A phenylalanine at the very end of the chain offers its aromatic ring to the binder on this target, a Rhodobacterales protein annotated as acetolactate synthase. The binder is an 82-residue helical miniprotein. All structures here are models, and every shift in binding comes from prediction rather than experiment.

Target sequence: MTISRFSLAFSVLAGAACAQGVTTPSGQEVTLFDVRVEDAGVVRFRFLAPAIDPAGQGLVFDDVAGDFGWLCETVALPALAQSGRPAQQVVISLSDREVAFGQAAPEATQFFEAYALDGSTCIWQAF

Starting binder: SLKERKKVIYRAFNKHLNDLAQKELLKILKDGDVDDLLEFIDDVVDPFFESENKKKAIKKLAKKAWEEDDEEAMKELKEIAQ

In silico complex, binder last:
């Protein structure tokens, strides 16, 4: 351990956290790139998730299914609380590339989940 | 239960949505009926299907899952949701 000055490189990794990337329970790294406030108390948190690209790592929905609730509670709820914004529903999206909101993008892989909010808890209850 | 069947239906489209399509799908599953879902498949997610036969197949499965407790339709939709 005394050999590598780059053992201190964990300080450089702290700088990567400033880039707003997070590692989810599935092990993928995602980056929040857009937050959209919609009608009916819906707030959409859109994440870049390169690992779900079928041409690359190719994580499928079941591989990342646990990430959505975690992102809702770990990223979305704190952001809503900080902004003082009430919400009735949170939508978490993962996309392997940035897609303009509402654009038909059949070349992109996108996964979505929706949550009702019960106090400080995200409950899967899209309907 | 119907709620669980709708969850399986929702996840079957996890590769076939953009943000507006996902918003519309949630509204249909919350407030709409199966005819609204079938129209959505025809009108909104059509660009994601490789063939008319695949679209017809998912419509049949989705209708069965919504209207019936059809274990085979649910199983096939779960495979699609991969």
């Amino acid at each position: 351990m005394t050999i590598s000055r780059f053992s201190l490189a964990f300080s450089v990794l702290a700088g990567a956290a400033c880039a707003q990337g997070v590692t989810t329970p599935s092990g993928q790294e995602v980056t929040l790139f857009d937050v959209r406030v919609e009608d009916a108390g819906v707030v959409r948190f859109r994440f870049l998730a390169p690992a779900i690209d079928p041409a690359g790592q190719g994580l499928v929905f079941d591989d990342v299914a646990g990430d959505f609730g975690w992102l809702c509670e770990t990223v979305a709820l704190p952001a809503l609380a900080q902004s003082g914004r009430p919400a009735q529903q949170v939508v978490i999206s993962l996309s392997d590339r940035e897609v303009a909101f509402g654009q038909a993008a059949p070349e992109a892989t996108q996964f979505f989940e929706a949550y009702a909010l019960d106090g400080s808890t995200c409950i899967w209850q899209a309907f | 239960s119907l709620k669980e069947r709708k969850k399986v239906i929702y996840r079957a489209f996890n590769k076939h949505l953009n943000d507006l399509a996902q918003k519309e799908l949630l509204k249909i599953l919350k407030d709409g009926d199966v005819d609204d879902l079938l129209e959505f498949i025809d009108d909104v997610v059509d660009p994601f299907f490789e063939s008319e036969n695949k679209k017809k197949a998912i419509k049949k499965l989705a209708k069965k899952a919504w209207e019936e407790d059809d274990e085979e339709a649910m199983k096939e939709l779960k495979e699609i949701a991969q």

That terminal residue is the target's F127, and the binder's K6, Y10, L26, L29 and K30 gather around it from helices 1 and 2. Nearby, the binder's Y10, L17, D19 and Q22 lie against the target's F112, while R11 pairs with the target's E113 and D19 with its R44 and R46. Every replacement below is made in the binder, on the working design, meaning the best one so far.

## Mutant 1

N14Q in helix 1 and Q22E in helix 2 are together expected to enhance affinity. Q14 still rests on the target's F61, and its extra length reaches the backbone of F112, where Y10 loses a hydrogen bond. E22 stays against the target's F112 and turns a hydrogen bond with R44 into a salt bridge. The binder's D19 lets go of R44 and hydrogen-bonds to the target's Q110. The acids may now share out the arginines better, though neither replacement is tested alone. Both are carried forward.

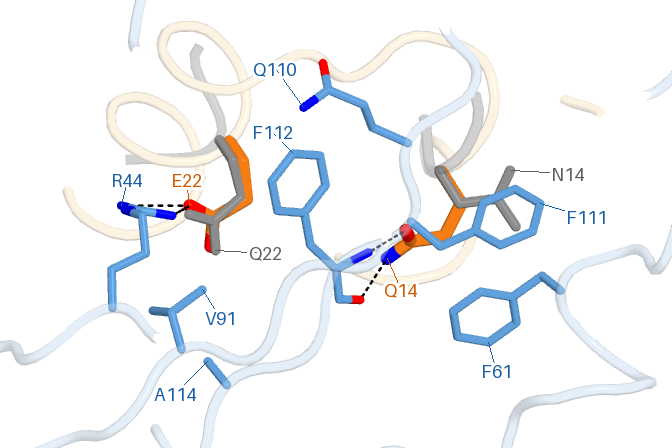
N14Q and Q22E near the target's R44, F61 and F112, with old side chains in gray, new ones in orange and target residues in blue. These views use one predicted model apiece and draw its polar contacts as dashes; the text follows the consensus of the predictions, so the two can differ.

## Mutant 2

K3N, K7E and Y10F, all in helix 1, are expected to reduce affinity sharply, and no reliable complex emerges. In the working design, K3 lies on the target's Q125 and F127, K7 on W124, and Y10 across F112, E113 and F127. An acid at position 7 may be repelled by the target's E113, but the shortened side chain at 3 or the missing hydroxyl at 10 could also matter.

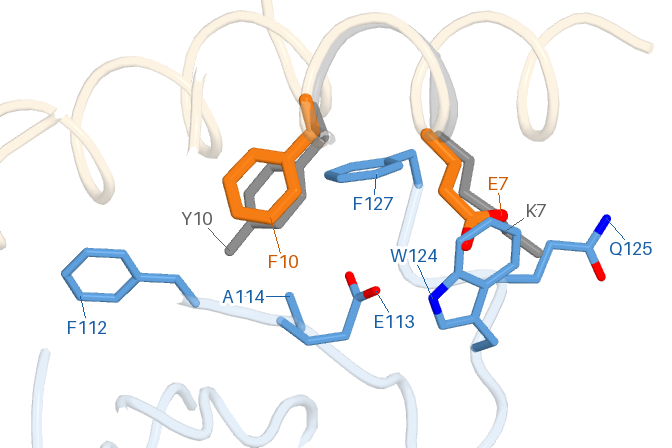
K7E and Y10F, laid onto the earlier design's pose, near the target's F112, E113, W124 and F127.

## Mutant 3

With K7F in helix 1 and N18Q in the following loop, affinity is expected to fall. F7 spreads from the target's W124 onto E113 and F127, and Q18 hydrogen-bonds to the backbone of A105 and A108, which the asparagine did not reach. However, Y10 comes off the target's E113 and L17 off F112. Those losses may outweigh the gains, and the mutant is set aside.

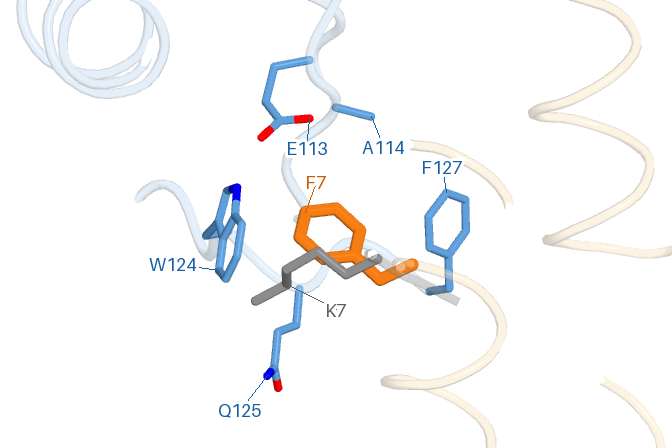
K7F beside the target's E113, W124 and F127.

## Mutant 4

A large reduction in affinity is expected from E22P and K30Y in helix 2, which leave the binder without a credible placement. Proline cannot pair with the target's R44 and tends to disrupt a helix. Tyrosine replaces a flexible lysine that hydrogen-bonds to the target's Q89. Either could be responsible.

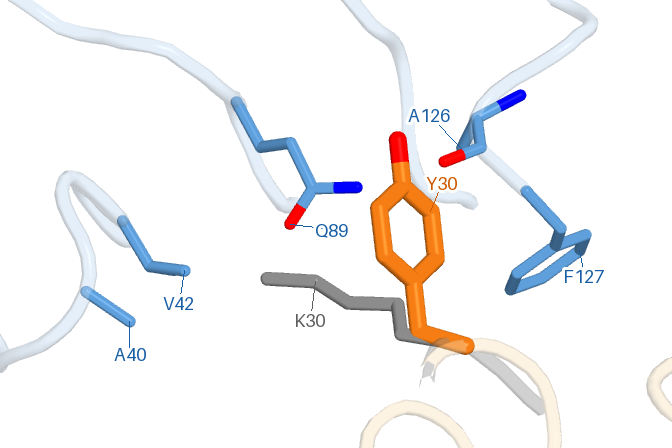
K30Y, superimposed on the earlier design's pose, near the target's A40, Q89 and F127.

## Mutant 5

K15H in helix 1, N18R in the loop and L26F in helix 2 are expected to enhance affinity. Where L26 met only the target's F127, F26 also covers V42, Q89, V91 and A114, a largely nonpolar patch well suited to a flat ring. R18 lies along the target's Q110 and hydrogen-bonds to the backbone of A108. H15 only grazes the target's F61 and F111. The contacts suggest that F26 and R18 matter most, but all three arrive together and enter the working design.

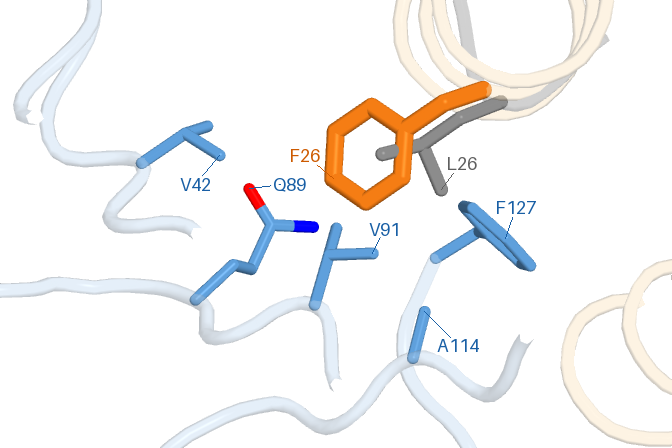
L26F among the target's V42, Q89, V91, A114 and F127.

## Mutant 6

K6I in helix 1, with E22Y and K30I in helix 2, is expected to reduce affinity greatly, and the model finds no convincing way to dock it. The replacements remove a lysine lying on the target's F127, the charge that pairs with R44, and the amine that hydrogen-bonds to Q89 and the backbone of A40. Added hydrophobic bulk seems a poor exchange for these polar partners.

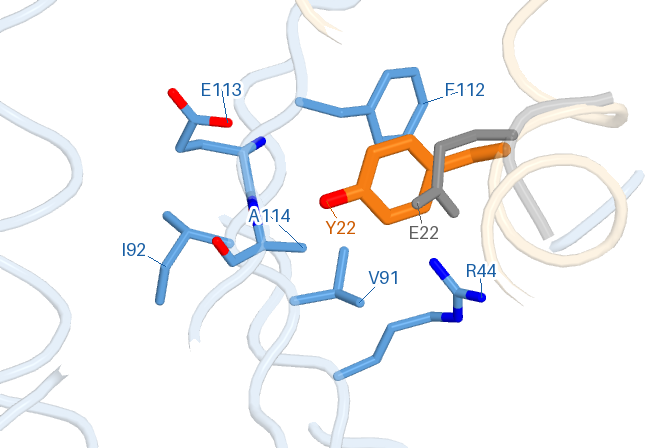
E22Y, placed on the earlier design's pose, near the target's R44, V91 and F112.

## Mutant 7

Affinity is expected to drop steeply with E4Q in helix 1 and E22D and K30A in helix 2. Position 4 hardly meets the target, and D22 keeps both the salt bridge to the target's R44 and the contact with F112. A30 touches the target's F127 but cannot hydrogen-bond to A40 or Q89, and K7 loses its links to E113 and the A114 backbone. The lysine contacts are the obvious casualties, although aspartate is also a poorer helix former than glutamate.

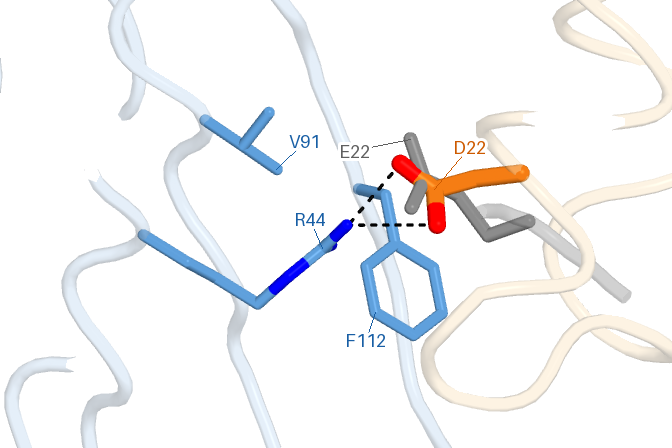
E22D next to the target's R44, V91 and F112.

## Mutant 8

L17Q in the loop and D19W at the start of helix 2 are expected to reduce affinity severely, with no trustworthy pose. D19 pairs with the target's R46, rests on F101, and hydrogen-bonds to Q110 and the G102 backbone. A bulky, uncharged tryptophan is unlikely to reproduce that network. Glutamine meanwhile puts a polar group where L17 lay on the target's F112.

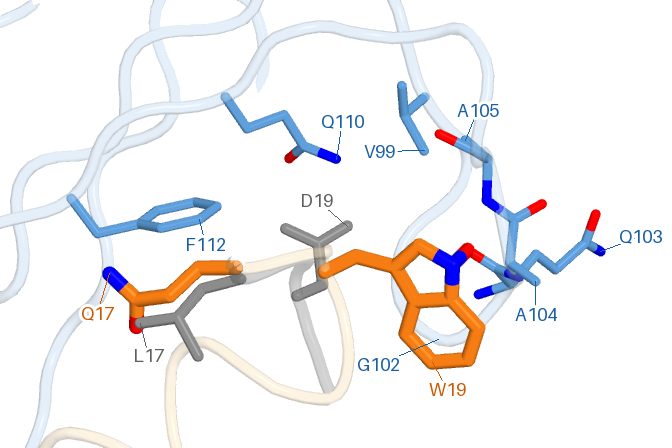
D19W and L17Q near the target's G102, Q110 and F112.

## Mutant 9

R18N in the loop, E22Q in helix 2 and A81L in helix 5 are expected to lower affinity. The first two restore starting residues: N18 falls short of the target's A108 backbone, and Q22 offers R44 only a neutral hydrogen bond. L81 finds no lasting contact, and K7 again loses the target's E113 and A114. The result fits a preference for reach at 18 and charge at 22, without separating them.

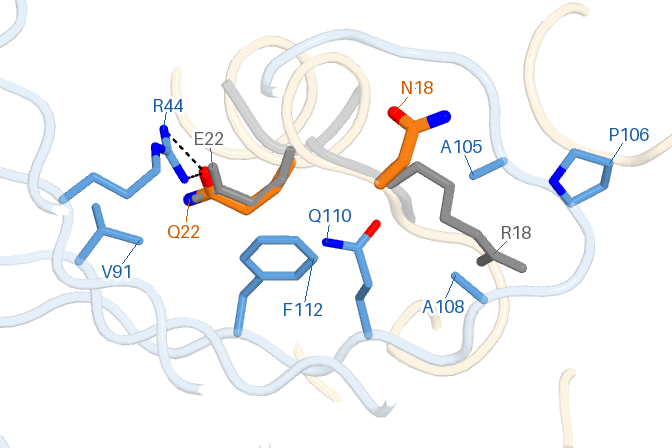
E22Q and R18N with the target's R44, A108, Q110 and F112.

## Mutant 10

For K7S and R11L in helix 1, the expected loss of affinity is large, and the binder has no well-defined position. K7 lies on the target's W124 and F127 and hydrogen-bonds to the backbone of A114 and W124, while R11 covers F61 and W124. Both pair with the target's E113, so this mutant probably suffers from leaving that acid without either partner.

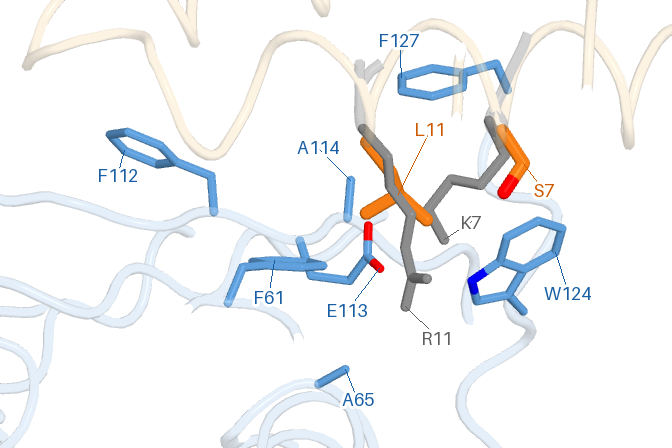
K7S and R11L, overlaid on the earlier design's pose, around the target's F61, E113 and W124.

## Mutant 11

K23E and F26W in helix 2 are expected to reduce affinity markedly, and no dependable complex is obtained. K23 sits close to the target's R36, so reversing its charge could relieve repulsion, but it also touches the acidic E38, along with F101. Tryptophan may simply be too large for the patch that F26 covers. The two effects cannot be disentangled.

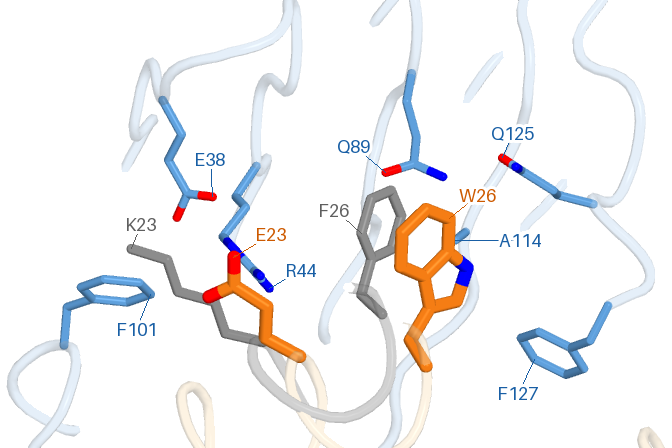
F26W and K23E near the target's E38, Q89, F101 and F127.

## Mutant 12

Combining K7L in helix 1, F26I in helix 2 and A81G in helix 5 is expected to reduce affinity substantially. L7 keeps the target's W124 and F127 but loses the salt bridge and backbone hydrogen bonds. I26 touches only the target's F127, much as the original leucine did, and G81 makes no stable contact. D19 also loses hydrogen bonds to the target's G102 and Q110. Aliphatic side chains appear to do only part of the job at 7 and 26.

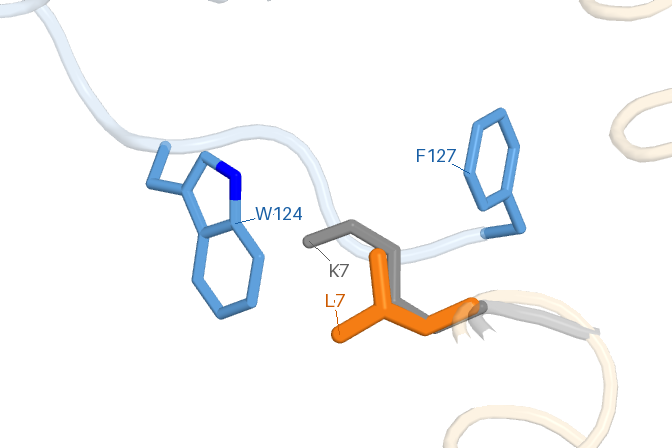
K7L by the target's W124 and F127, with the old binder laid onto the new pose.

## Mutant 13

Y10F in helix 1 and E22R in helix 2 bring a large expected reduction in affinity, without a believable pose. Arginine puts a positive charge where the target's R44 had an acidic partner, the likelier cause. Phenylalanine keeps the ring that spans the target's F112, E113, A114 and F127, but Y10F also appeared in mutant 2, so the hydroxyl cannot be assumed dispensable.

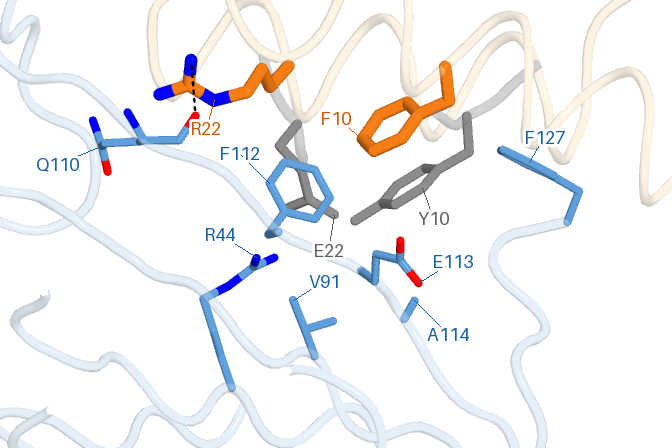
Y10F and E22R near the target's R44, F112, E113 and F127.

## Mutant 14

D42E and D46L in the binder's helix 3 are expected to enhance affinity. Neither position holds a contact with the target before or after, and the one gain is a hydrogen bond from R18 to the target's A105 backbone. The contacts do little to explain this. Both new residues favor helices more than aspartate does, so they may steady the fold. Both join the working design.

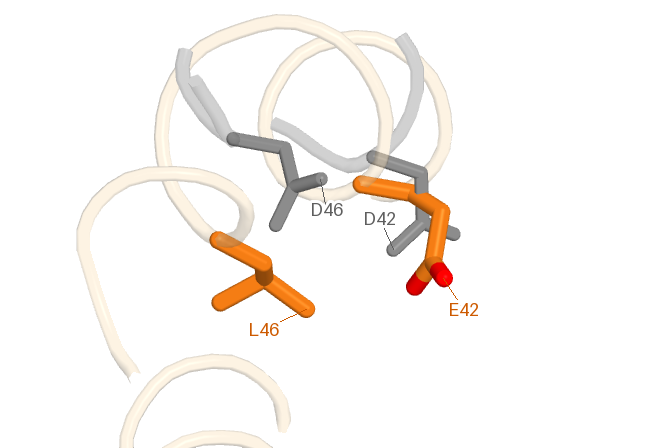
D42E and D46L, with no target residue close enough to be drawn.

## Mutant 15

Q14M in helix 1, with L29I and K30R in helix 2, is expected to weaken affinity considerably. M14 trades the target's F61 for F112, which the binder's L17 no longer touches. I29 stays on the target's F127. R30 keeps the hydrogen bonds to A40 and Q89 but shifts its packing from Q89 to F127, and K3 leaves the target's Q125. These modest rearrangements do not readily account for so large a penalty.

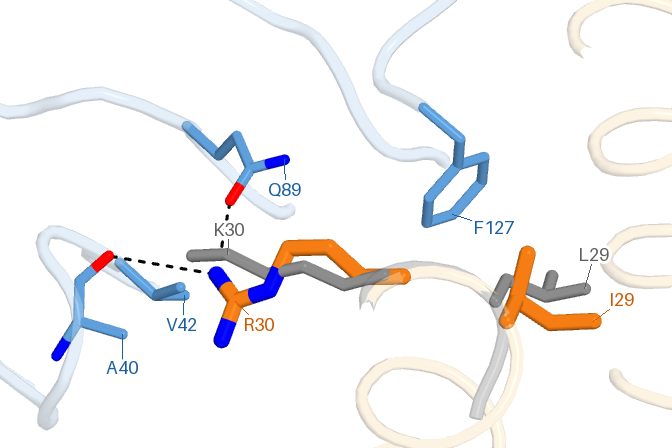
K30R and L29I near the target's A40, Q89 and F127.

## Mutant 16

Affinity is expected to be much reduced by R18Y in the loop and L29K in helix 2, and the pose becomes uncertain. R18 hydrogen-bonds to the backbone of the target's A105, P106 and A108, an arrangement a tyrosine hydroxyl can hardly match. Lysine also brings a charge to the spot where leucine lay against the target's F127.

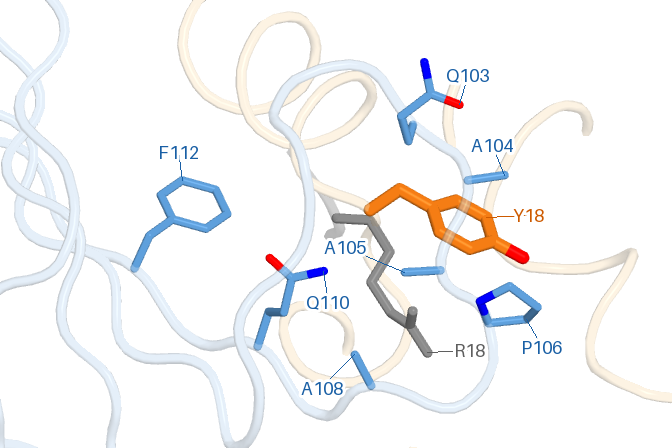
R18Y beside the target's A105, P106, A108 and Q110.

## Mutant 17

L17K in the loop and L29A in helix 2 are expected to reduce affinity heavily, leaving no secure placement. Each removes a leucine from an aromatic ring, L17 from the target's F112 and L29 from F127. A charged side chain and a very short one presumably cover those rings poorly.

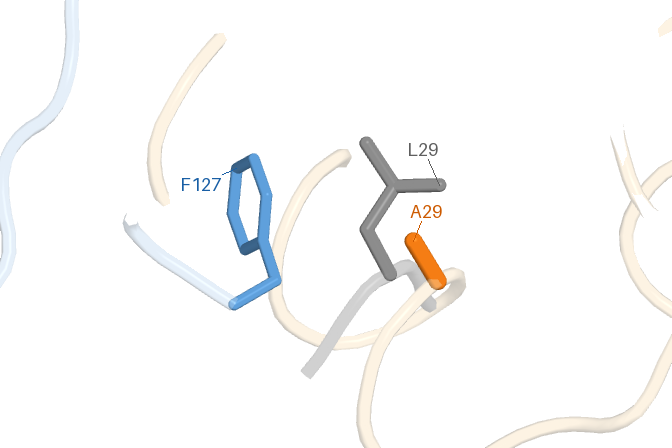
L29A, set onto the earlier design's pose, next to the target's F127.

## The final design

Mutant 14 is the best overall, carrying N14Q, K15H, N18R, Q22E, L26F, D42E and D46L. Its interface is modelled with confidence, and its predicted affinity is far above that of the starting binder.

Final binder: SLKERKKVIYRAFQHHLRDLAEKELFKILKDGDVDDLLEFIEDVVLPFFESENKKKAIKKLAKKAWEEDDEEAMKELKEIAQ

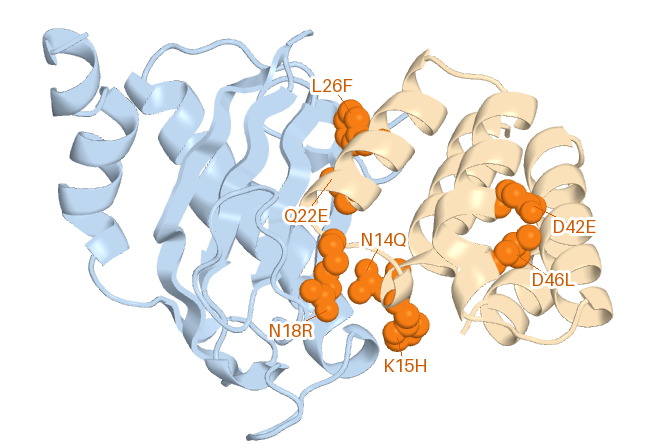
The whole final complex, with the target in pale blue, the binder in pale orange and side chains that differ from the start as orange spheres.

## What this target wants

The predictions favor a binder that covers the target's exposed rings and pairs the charges between them. Binder position 26 does best with phenylalanine, bridging the target's F127 and the V42, V91 and A114 patch. Y10 spans the target's F112 and F127, with leucines at 17 and 29 alongside and Q14 on F61. Acids are favored at binder positions 19 and 22, facing the target's R46 and R44, and long basic side chains at 7 and 11, near E113 and W124. R18 and K30 reach backbone groups at the edges of the site. Helix-friendly residues away from the interface may also help.

The modelled results argue against removing or reversing those charges, putting proline in helix 2, swapping the leucines for polar or small residues, and adding bulk where a hydrogen-bond network already fits. Because every mutant combines replacements, these preferences are inferred from groups of changes, and none is established for a single position.